Substitutions in a minibinder against a DUF1353 domain-containing protein

The target is a DUF1353 domain-containing protein from a Lentisphaerota bacterium: MATWKYLLDGDLEHWIADEAAPRFSNPWLMIERDGDGTRIRVRAGYAWDGCTGAPDLPGTRQASCLHDAVYQFAEAIGAASGWSVRAVLRWGDQLFRERMQADGAARPVVWLYFLAVRLFGYAFHAAVRRLRAWRNR

The starting binder has 87 residues: NKEREEAFQKLLKKLSKLLKEVKKELGLSDEEFGYYGSEIFKAAYEVYEKNKNTGKVTLKDVIKKAKKNPELKKVLDYLEKLAKKQQ

All structures and binding effects here are computed estimates that await experimental confirmation.

1. The first variant changes the binder's phenylalanine 33 and glycine 34 to tyrosine. Its predicted affinity is far lower than that of the starting design, which remains the reference for comparison. Phe33, in the binder's second helix, rests against target Leu119 and Phe120, while Gly34 grazes target Phe120 and Ala123. The variant cannot be placed reliably on the target, perhaps because a hydroxyl suits this nonpolar patch poorly or a ring at position 34 crowds it.

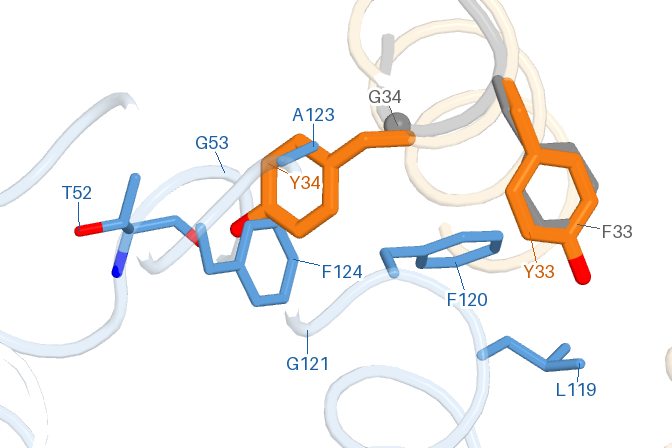
Tyrosines 33 and 34 (orange) are overlaid on the earlier pose and residues (gray), near target Leu119, Phe120 and Ala123 (blue). In every panel, a dashed line is a polar contact in that particular model; the discussion ignores those that don't recur across predictions.

2. This variant changes asparagine 1 to serine, lysine 2 to arginine and serine 38 to proline. Together these strengthen the modelled interaction, and the variant becomes the reference. Ser38 only brushes the target, whereas Pro38 lays its nonpolar ring against target Phe120 and Phe124. That is the likeliest source of the gain, though it is not isolated: position 1 makes no lasting contact, and Arg2 brings a like charge near target Arg107.

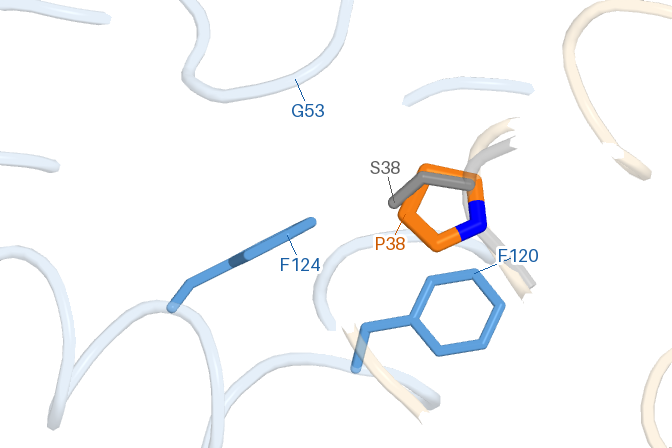
Serine 38 to proline is shown with target Gly53, Phe120 and Phe124.

3. Leucine 12 changes to aspartate and lysine 13 to arginine. Of the two designs, the better predicted binder is the reference, by a wide margin. Leu12, in the first helix, nestles among target Trp111, Leu112 and Leu115, which Lys13 hardly reaches. No dependable binding arrangement emerges, plausibly because burying a carboxylate among hydrophobic side chains is costly.

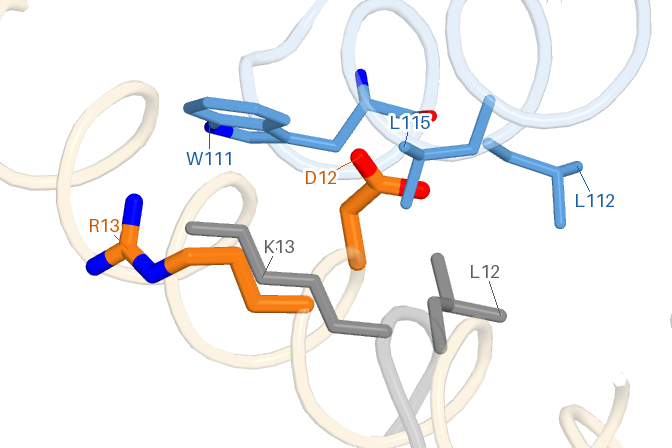
Leucine 12 to aspartate and lysine 13 to arginine are overlaid on the earlier pose beside target Trp111, Leu112 and Leu115.

4. Changing leucine 19 to glutamate, glutamate 31 to arginine and tyrosine 45 to lysine is expected to weaken the complex greatly. In the reference, Leu19 meets target Leu119, Glu31 forms a salt bridge with target Arg130, and Tyr45 covers target Leu57, Val109 and Leu112. The variant, whose placement is uncertain, puts charges into hydrophobic contacts and reverses a paired charge; any of these could be responsible.

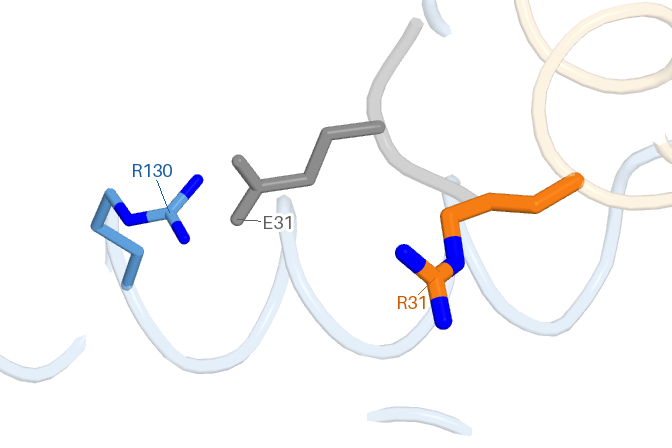
Glutamate 31 to arginine is overlaid on the earlier pose beside target Arg130.

5. With arginine 2 and phenylalanine 33 both changed to tyrosine, computed affinity falls far below that of the reference. Removing the positive charge near target Arg107 might seem helpful, yet no convincing complex results. Tyr33 also occurs in variant 1, suggesting that target Leu119 and Phe120 disfavor its hydroxyl, although neither variant tests it alone.

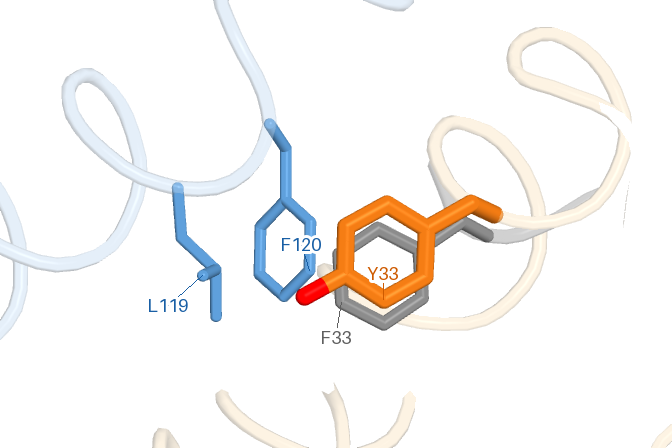
Phenylalanine 33 to tyrosine is shown with target Leu119 and Phe120.

6. Leucine 12 changes to isoleucine and glutamate 31 to lysine. The main point is that the pair sharply weakens the predicted interaction. Ile12 still meets target Leu112 and Leu115 but loses Trp111, so side-chain shape may matter as well as hydrophobicity. Lys31 gives up the salt bridge to target Arg130, and binder Asp30 leaves target Tyr122, so the cost may be shared.

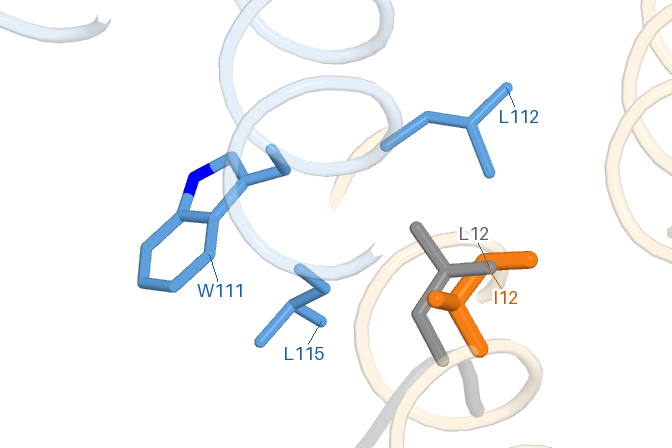
Leucine 12 to isoleucine is shown with target Trp111, Leu112 and Leu115.

7. This variant changes leucine 12 to glutamate and glutamate 31 to aspartate. Between it and the reference, the reference is predicted to bind far better. The variant has no well-defined position on the target. Aspartate shortens the acid facing target Arg130, but the more probable harm is a charge against target Trp111, Leu112 and Leu115, as in variant 3.

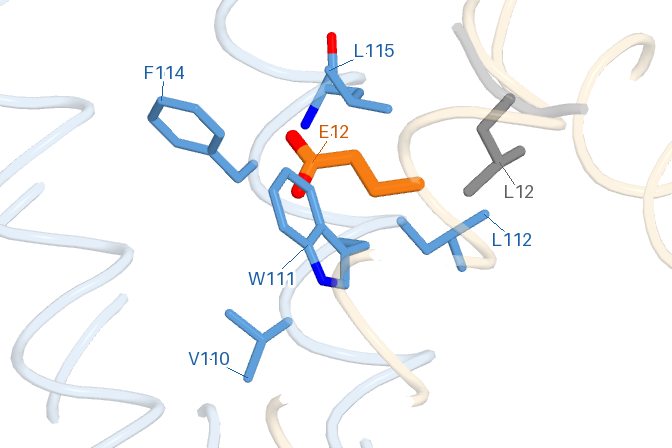
Leucine 12 to glutamate is overlaid on the earlier pose beside target Trp111, Leu112 and Leu115.

8. Changing leucine 12 to histidine, lysine 13 to leucine and leucine 19 to methionine is expected to leave the complex much weaker. The new contacts cannot be assigned reliably. Histidine's flat, polar ring probably fits the site of Leu12 poorly, and neither a nonpolar residue at 13 nor methionine at the contact with target Leu119 compensates.

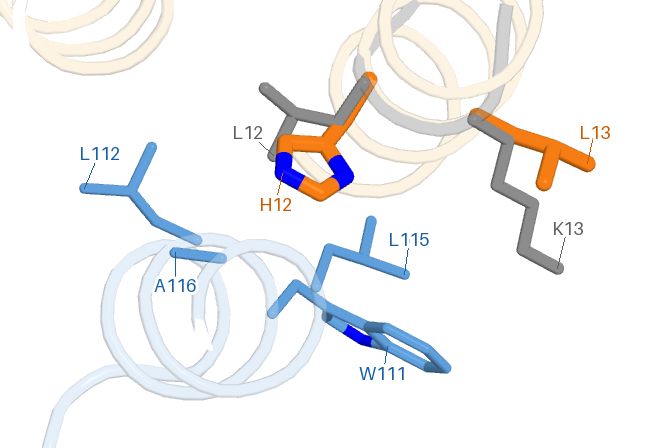
Leucine 12 to histidine and lysine 13 to leucine are overlaid on the earlier pose near target Trp111, Leu112 and Leu115.

9. Serine 16 changes to lysine, and aspartate 30 and glycine 37 both to phenylalanine. The variant's modelled affinity is far lower than the reference's. In the reference, Ser16 skims target Leu115 and Leu119, Gly37 skims target Phe120, and Asp30 leans on target Tyr122. Larger residues may keep the helices from seating, but without a trustworthy bound structure this is conjecture.

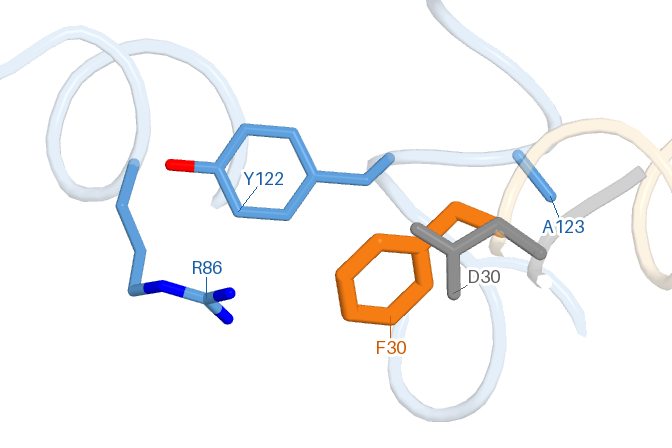
Aspartate 30 to phenylalanine is shown with target Arg86, Tyr122 and Ala123.

10. Glutamate 31 changes to lysine, glycine 34 to isoleucine and proline 38 to lysine. What matters is that the set weakens the computed interaction. Ile34 gains packing against target Phe120 and Ala123, while Lys38 trades proline's aromatic contacts for a hydrogen bond to the backbone of target Thr52. The bridge to target Arg130 disappears, binder Phe41 loses target Phe120, and binder Glu5 loses target Pro108. The losses apparently outweigh the gains.

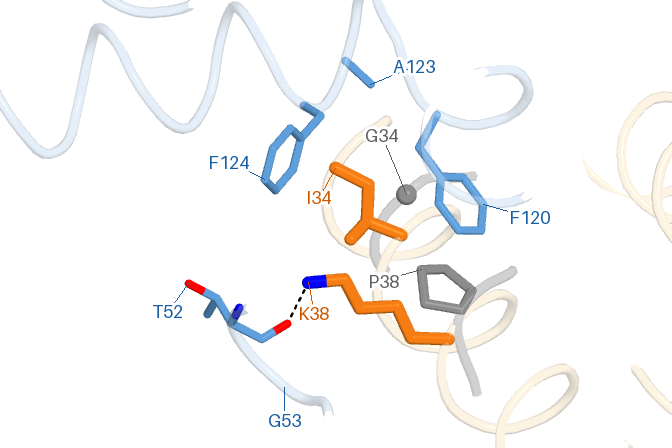
Proline 38 to lysine and glycine 34 to isoleucine are shown with target Thr52, Phe120, Ala123 and Phe124.

11. This variant changes leucine 12 to glutamine, lysine 20 to aspartate and aspartate 30 to asparagine. Of the two designs, the reference is by far the stronger predicted binder. The variant finds no clear docking position. Even a neutral polar residue may be unsuitable at 12, though altering the contacts of Lys20 with target Leu119 and Asp30 with target Tyr122 could contribute.

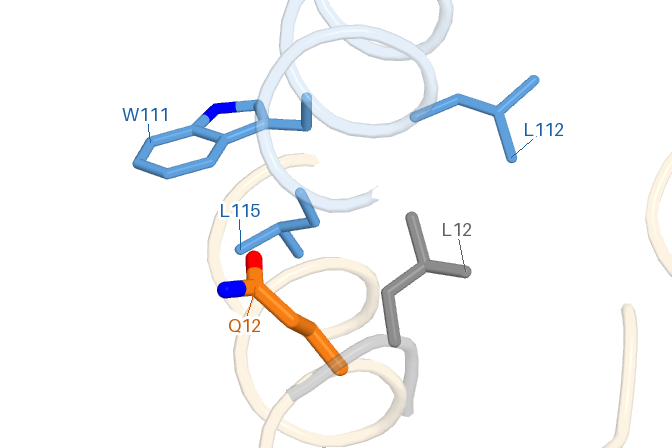
Leucine 12 to glutamine is overlaid on the earlier pose beside target Trp111, Leu112 and Leu115.

12. Changing glutamate 31 to aspartate and phenylalanine 41 to leucine is expected to strengthen the complex, and this variant becomes the reference. Leu41 keeps target Leu115, Ala116 and Phe120 but releases Leu112 and Leu119, and Asp31 forgoes the bridge to target Arg130. Meanwhile, binder Ser16 settles against target Leu115. The smaller leucine may let both helices seat more comfortably.

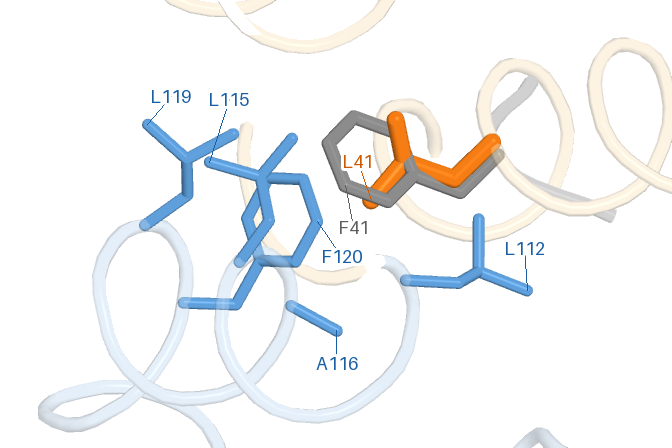
Phenylalanine 41 to leucine is shown with target Leu112, Leu115, Ala116, Leu119 and Phe120.

13. Glutamate 5 changes to glutamine and tyrosine 45 to valine. Compared with the new reference, predicted affinity is much lower. The bound geometry is unresolved, but glutamine lacks the charge that pairs Glu5 with target Arg107, and valine is probably too short to span target Leu57, Val109 and Leu112.

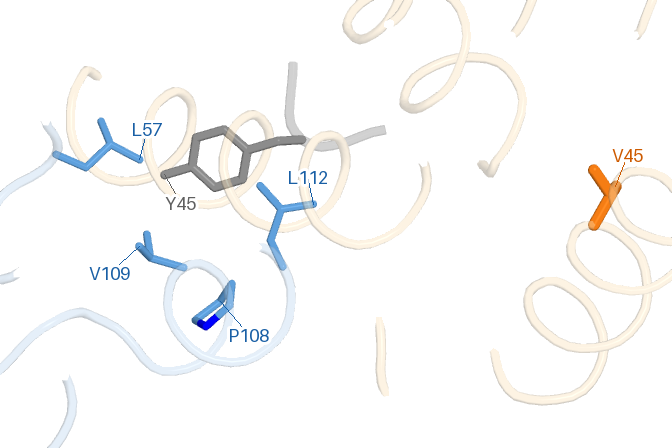
Tyrosine 45 to valine is overlaid on the earlier pose near target Leu57, Val109 and Leu112.

14. Aspartate 31 changes to glutamate, glycine 34 to alanine and leucine 41 to phenylalanine. The net effect is a weaker modelled interaction. The bridge to target Arg130 and the broad contacts of Phe41 return, and Ala34 meets target Ala123 and Phe124, but binder Ser16 loses its packing against target Leu115. Undoing the substitutions of variant 12 could explain the decline without any harm from alanine.

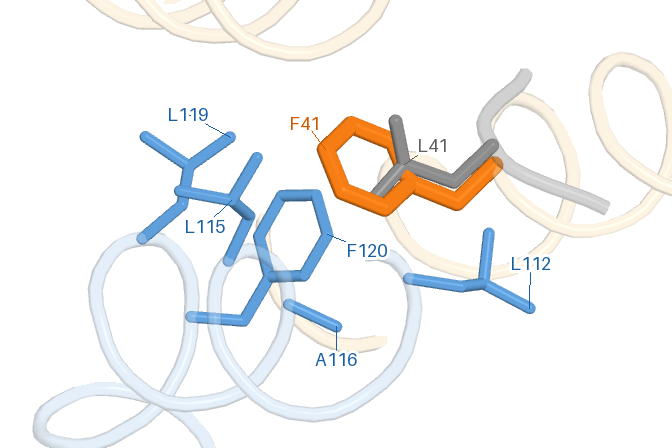
Leucine 41 to phenylalanine is shown with target Leu112, Leu115, Ala116, Leu119 and Phe120.

15. This variant changes aspartate 31 to glutamate and tyrosine 45 to phenylalanine. Neither design is clearly the better predicted binder, so the reference stays. Phe45 covers target Leu57, Val109 and Leu112 as tyrosine does, and either acid at 31 only grazes the target. The ring at 45 seems to matter more than its hydroxyl.

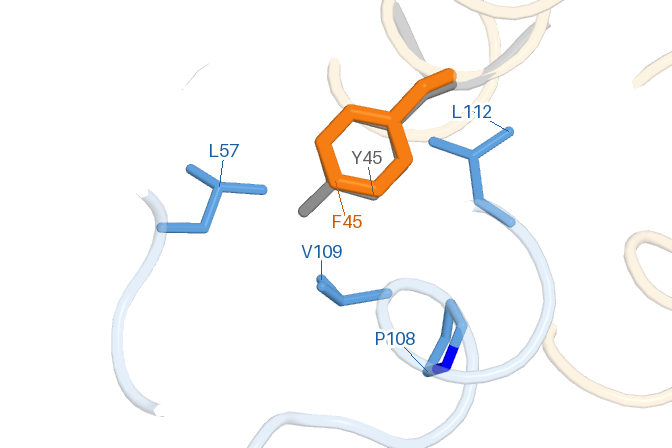
Tyrosine 45 to phenylalanine is shown with target Leu57, Val109 and Leu112.

16. Changing phenylalanine 8 to methionine and leucine 19 to alanine is expected to weaken the complex severely. In the reference, Phe8 lies against target Pro108, a commonly favorable pairing of rings, while Leu19 just reaches target Leu119. The variant yields no reliable complex, possibly through losing that pairing or loosening the binder's own core.

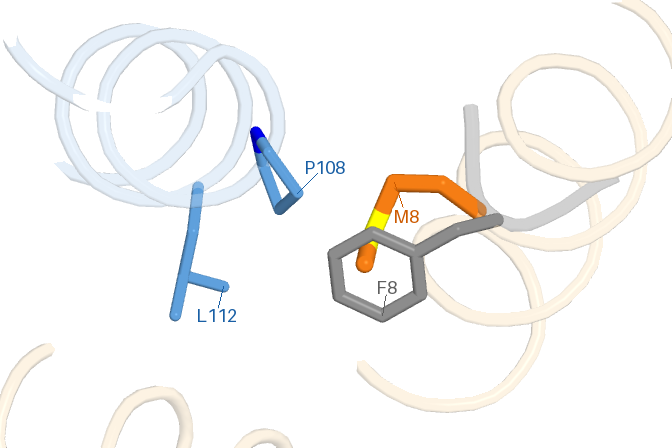
Phenylalanine 8 to methionine is shown with target Pro108 and Leu112.

17. With glutamate 5 changed to aspartate and glutamine 9 to histidine, computed affinity is lower than that of the reference. Asp5 retains the salt bridge to target Arg107 and the packing against target Pro108 and Trp111, and His9 still meets that tryptophan. The contacts do not explain the decline.

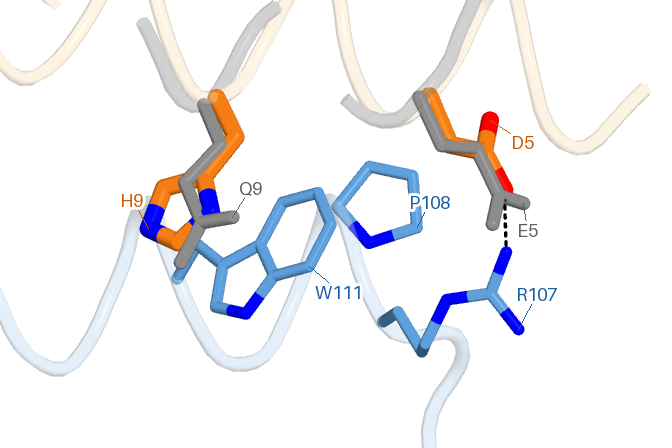
Glutamate 5 to aspartate and glutamine 9 to histidine are shown with target Arg107, Pro108 and Trp111.

18. Glutamine 9 changes to proline, and leucine 41 and tyrosine 45 both to phenylalanine. The key result is a greatly weakened predicted interaction. Pro9 still touches target Trp111, but binder Glu5 loses both that residue and its bridge to target Arg107, suggesting that proline distorts the first helix. Phe45 keeps the contacts of tyrosine, while the return of Phe41 again coincides with binder Ser16 easing off target Leu115.

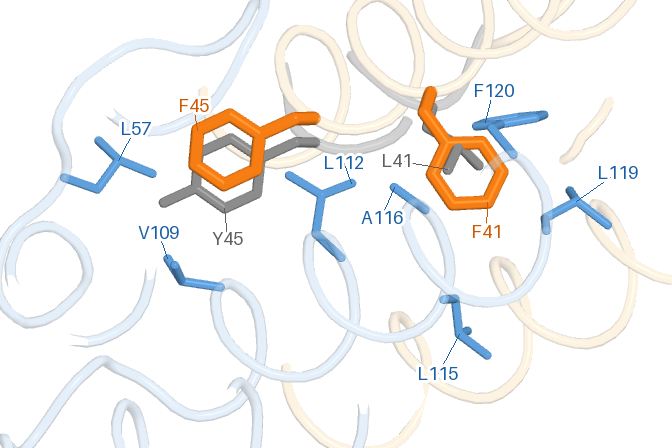
Leucine 41 and tyrosine 45, each changed to phenylalanine, are shown with target Leu57, Leu112, Leu115 and Phe120.

19. Aspartate 31 changes to glutamate, and leucine 41 and tyrosine 45 both to phenylalanine. Of the two designs, the reference is predicted to bind better. Only Phe41 distinguishes this variant from variant 15, which roughly matches the reference, so the loss points to position 41. Phenylalanine reaches more of the target, yet binder Ser16 once more loses its packing against target Leu115, consistent with a ring too bulky for the best fit.

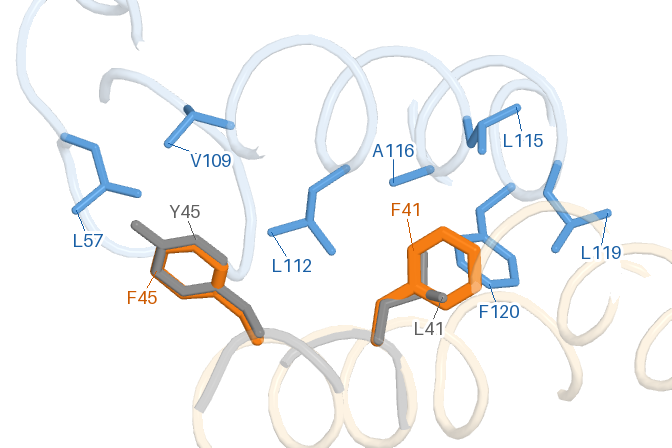
Phenylalanines replacing leucine 41 and tyrosine 45 are shown with target Val109, Leu112, Leu115 and Phe120.

The best design overall is variant 12, predicted to bind far better than the start and carrying Ser1, Arg2, Asp31, Pro38 and Leu41: SREREEAFQKLLKKLSKLLKEVKKELGLSDDEFGYYGPEILKAAYEVYEKNKNTGKVTLKDVIKKAKKNPELKKVLDYLEKLAKKQQ

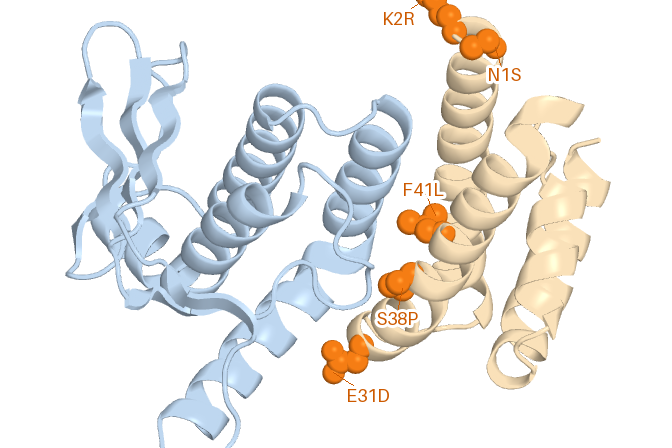
The final complex shows the target in pale blue, the binder in pale orange and the substituted side chains as orange spheres.

The predictions favor two binder helices fitted closely to the target's largely hydrophobic surface from Pro108 to Phe124. On the first helix, they favor leucine at 12 against target Trp111, Leu112 and Leu115, phenylalanine at 8 against target Pro108, glutamine at 9, and glutamate at 5 paired with target Arg107. On the second, they favor phenylalanine at 33 and proline at 38 around target Phe120, leucine rather than phenylalanine at 41, and an aromatic ring at 45. A salt bridge from position 31 appears dispensable.

Most of these preferences are inferred from combined substitutions, with position 41 the best isolated. Within that limit, the predictions argue against polar or charged residues in the hydrophobic contacts, large rings replacing the binder's glycines 34 and 37, proline at 9, and added bulk merely to touch more of the target.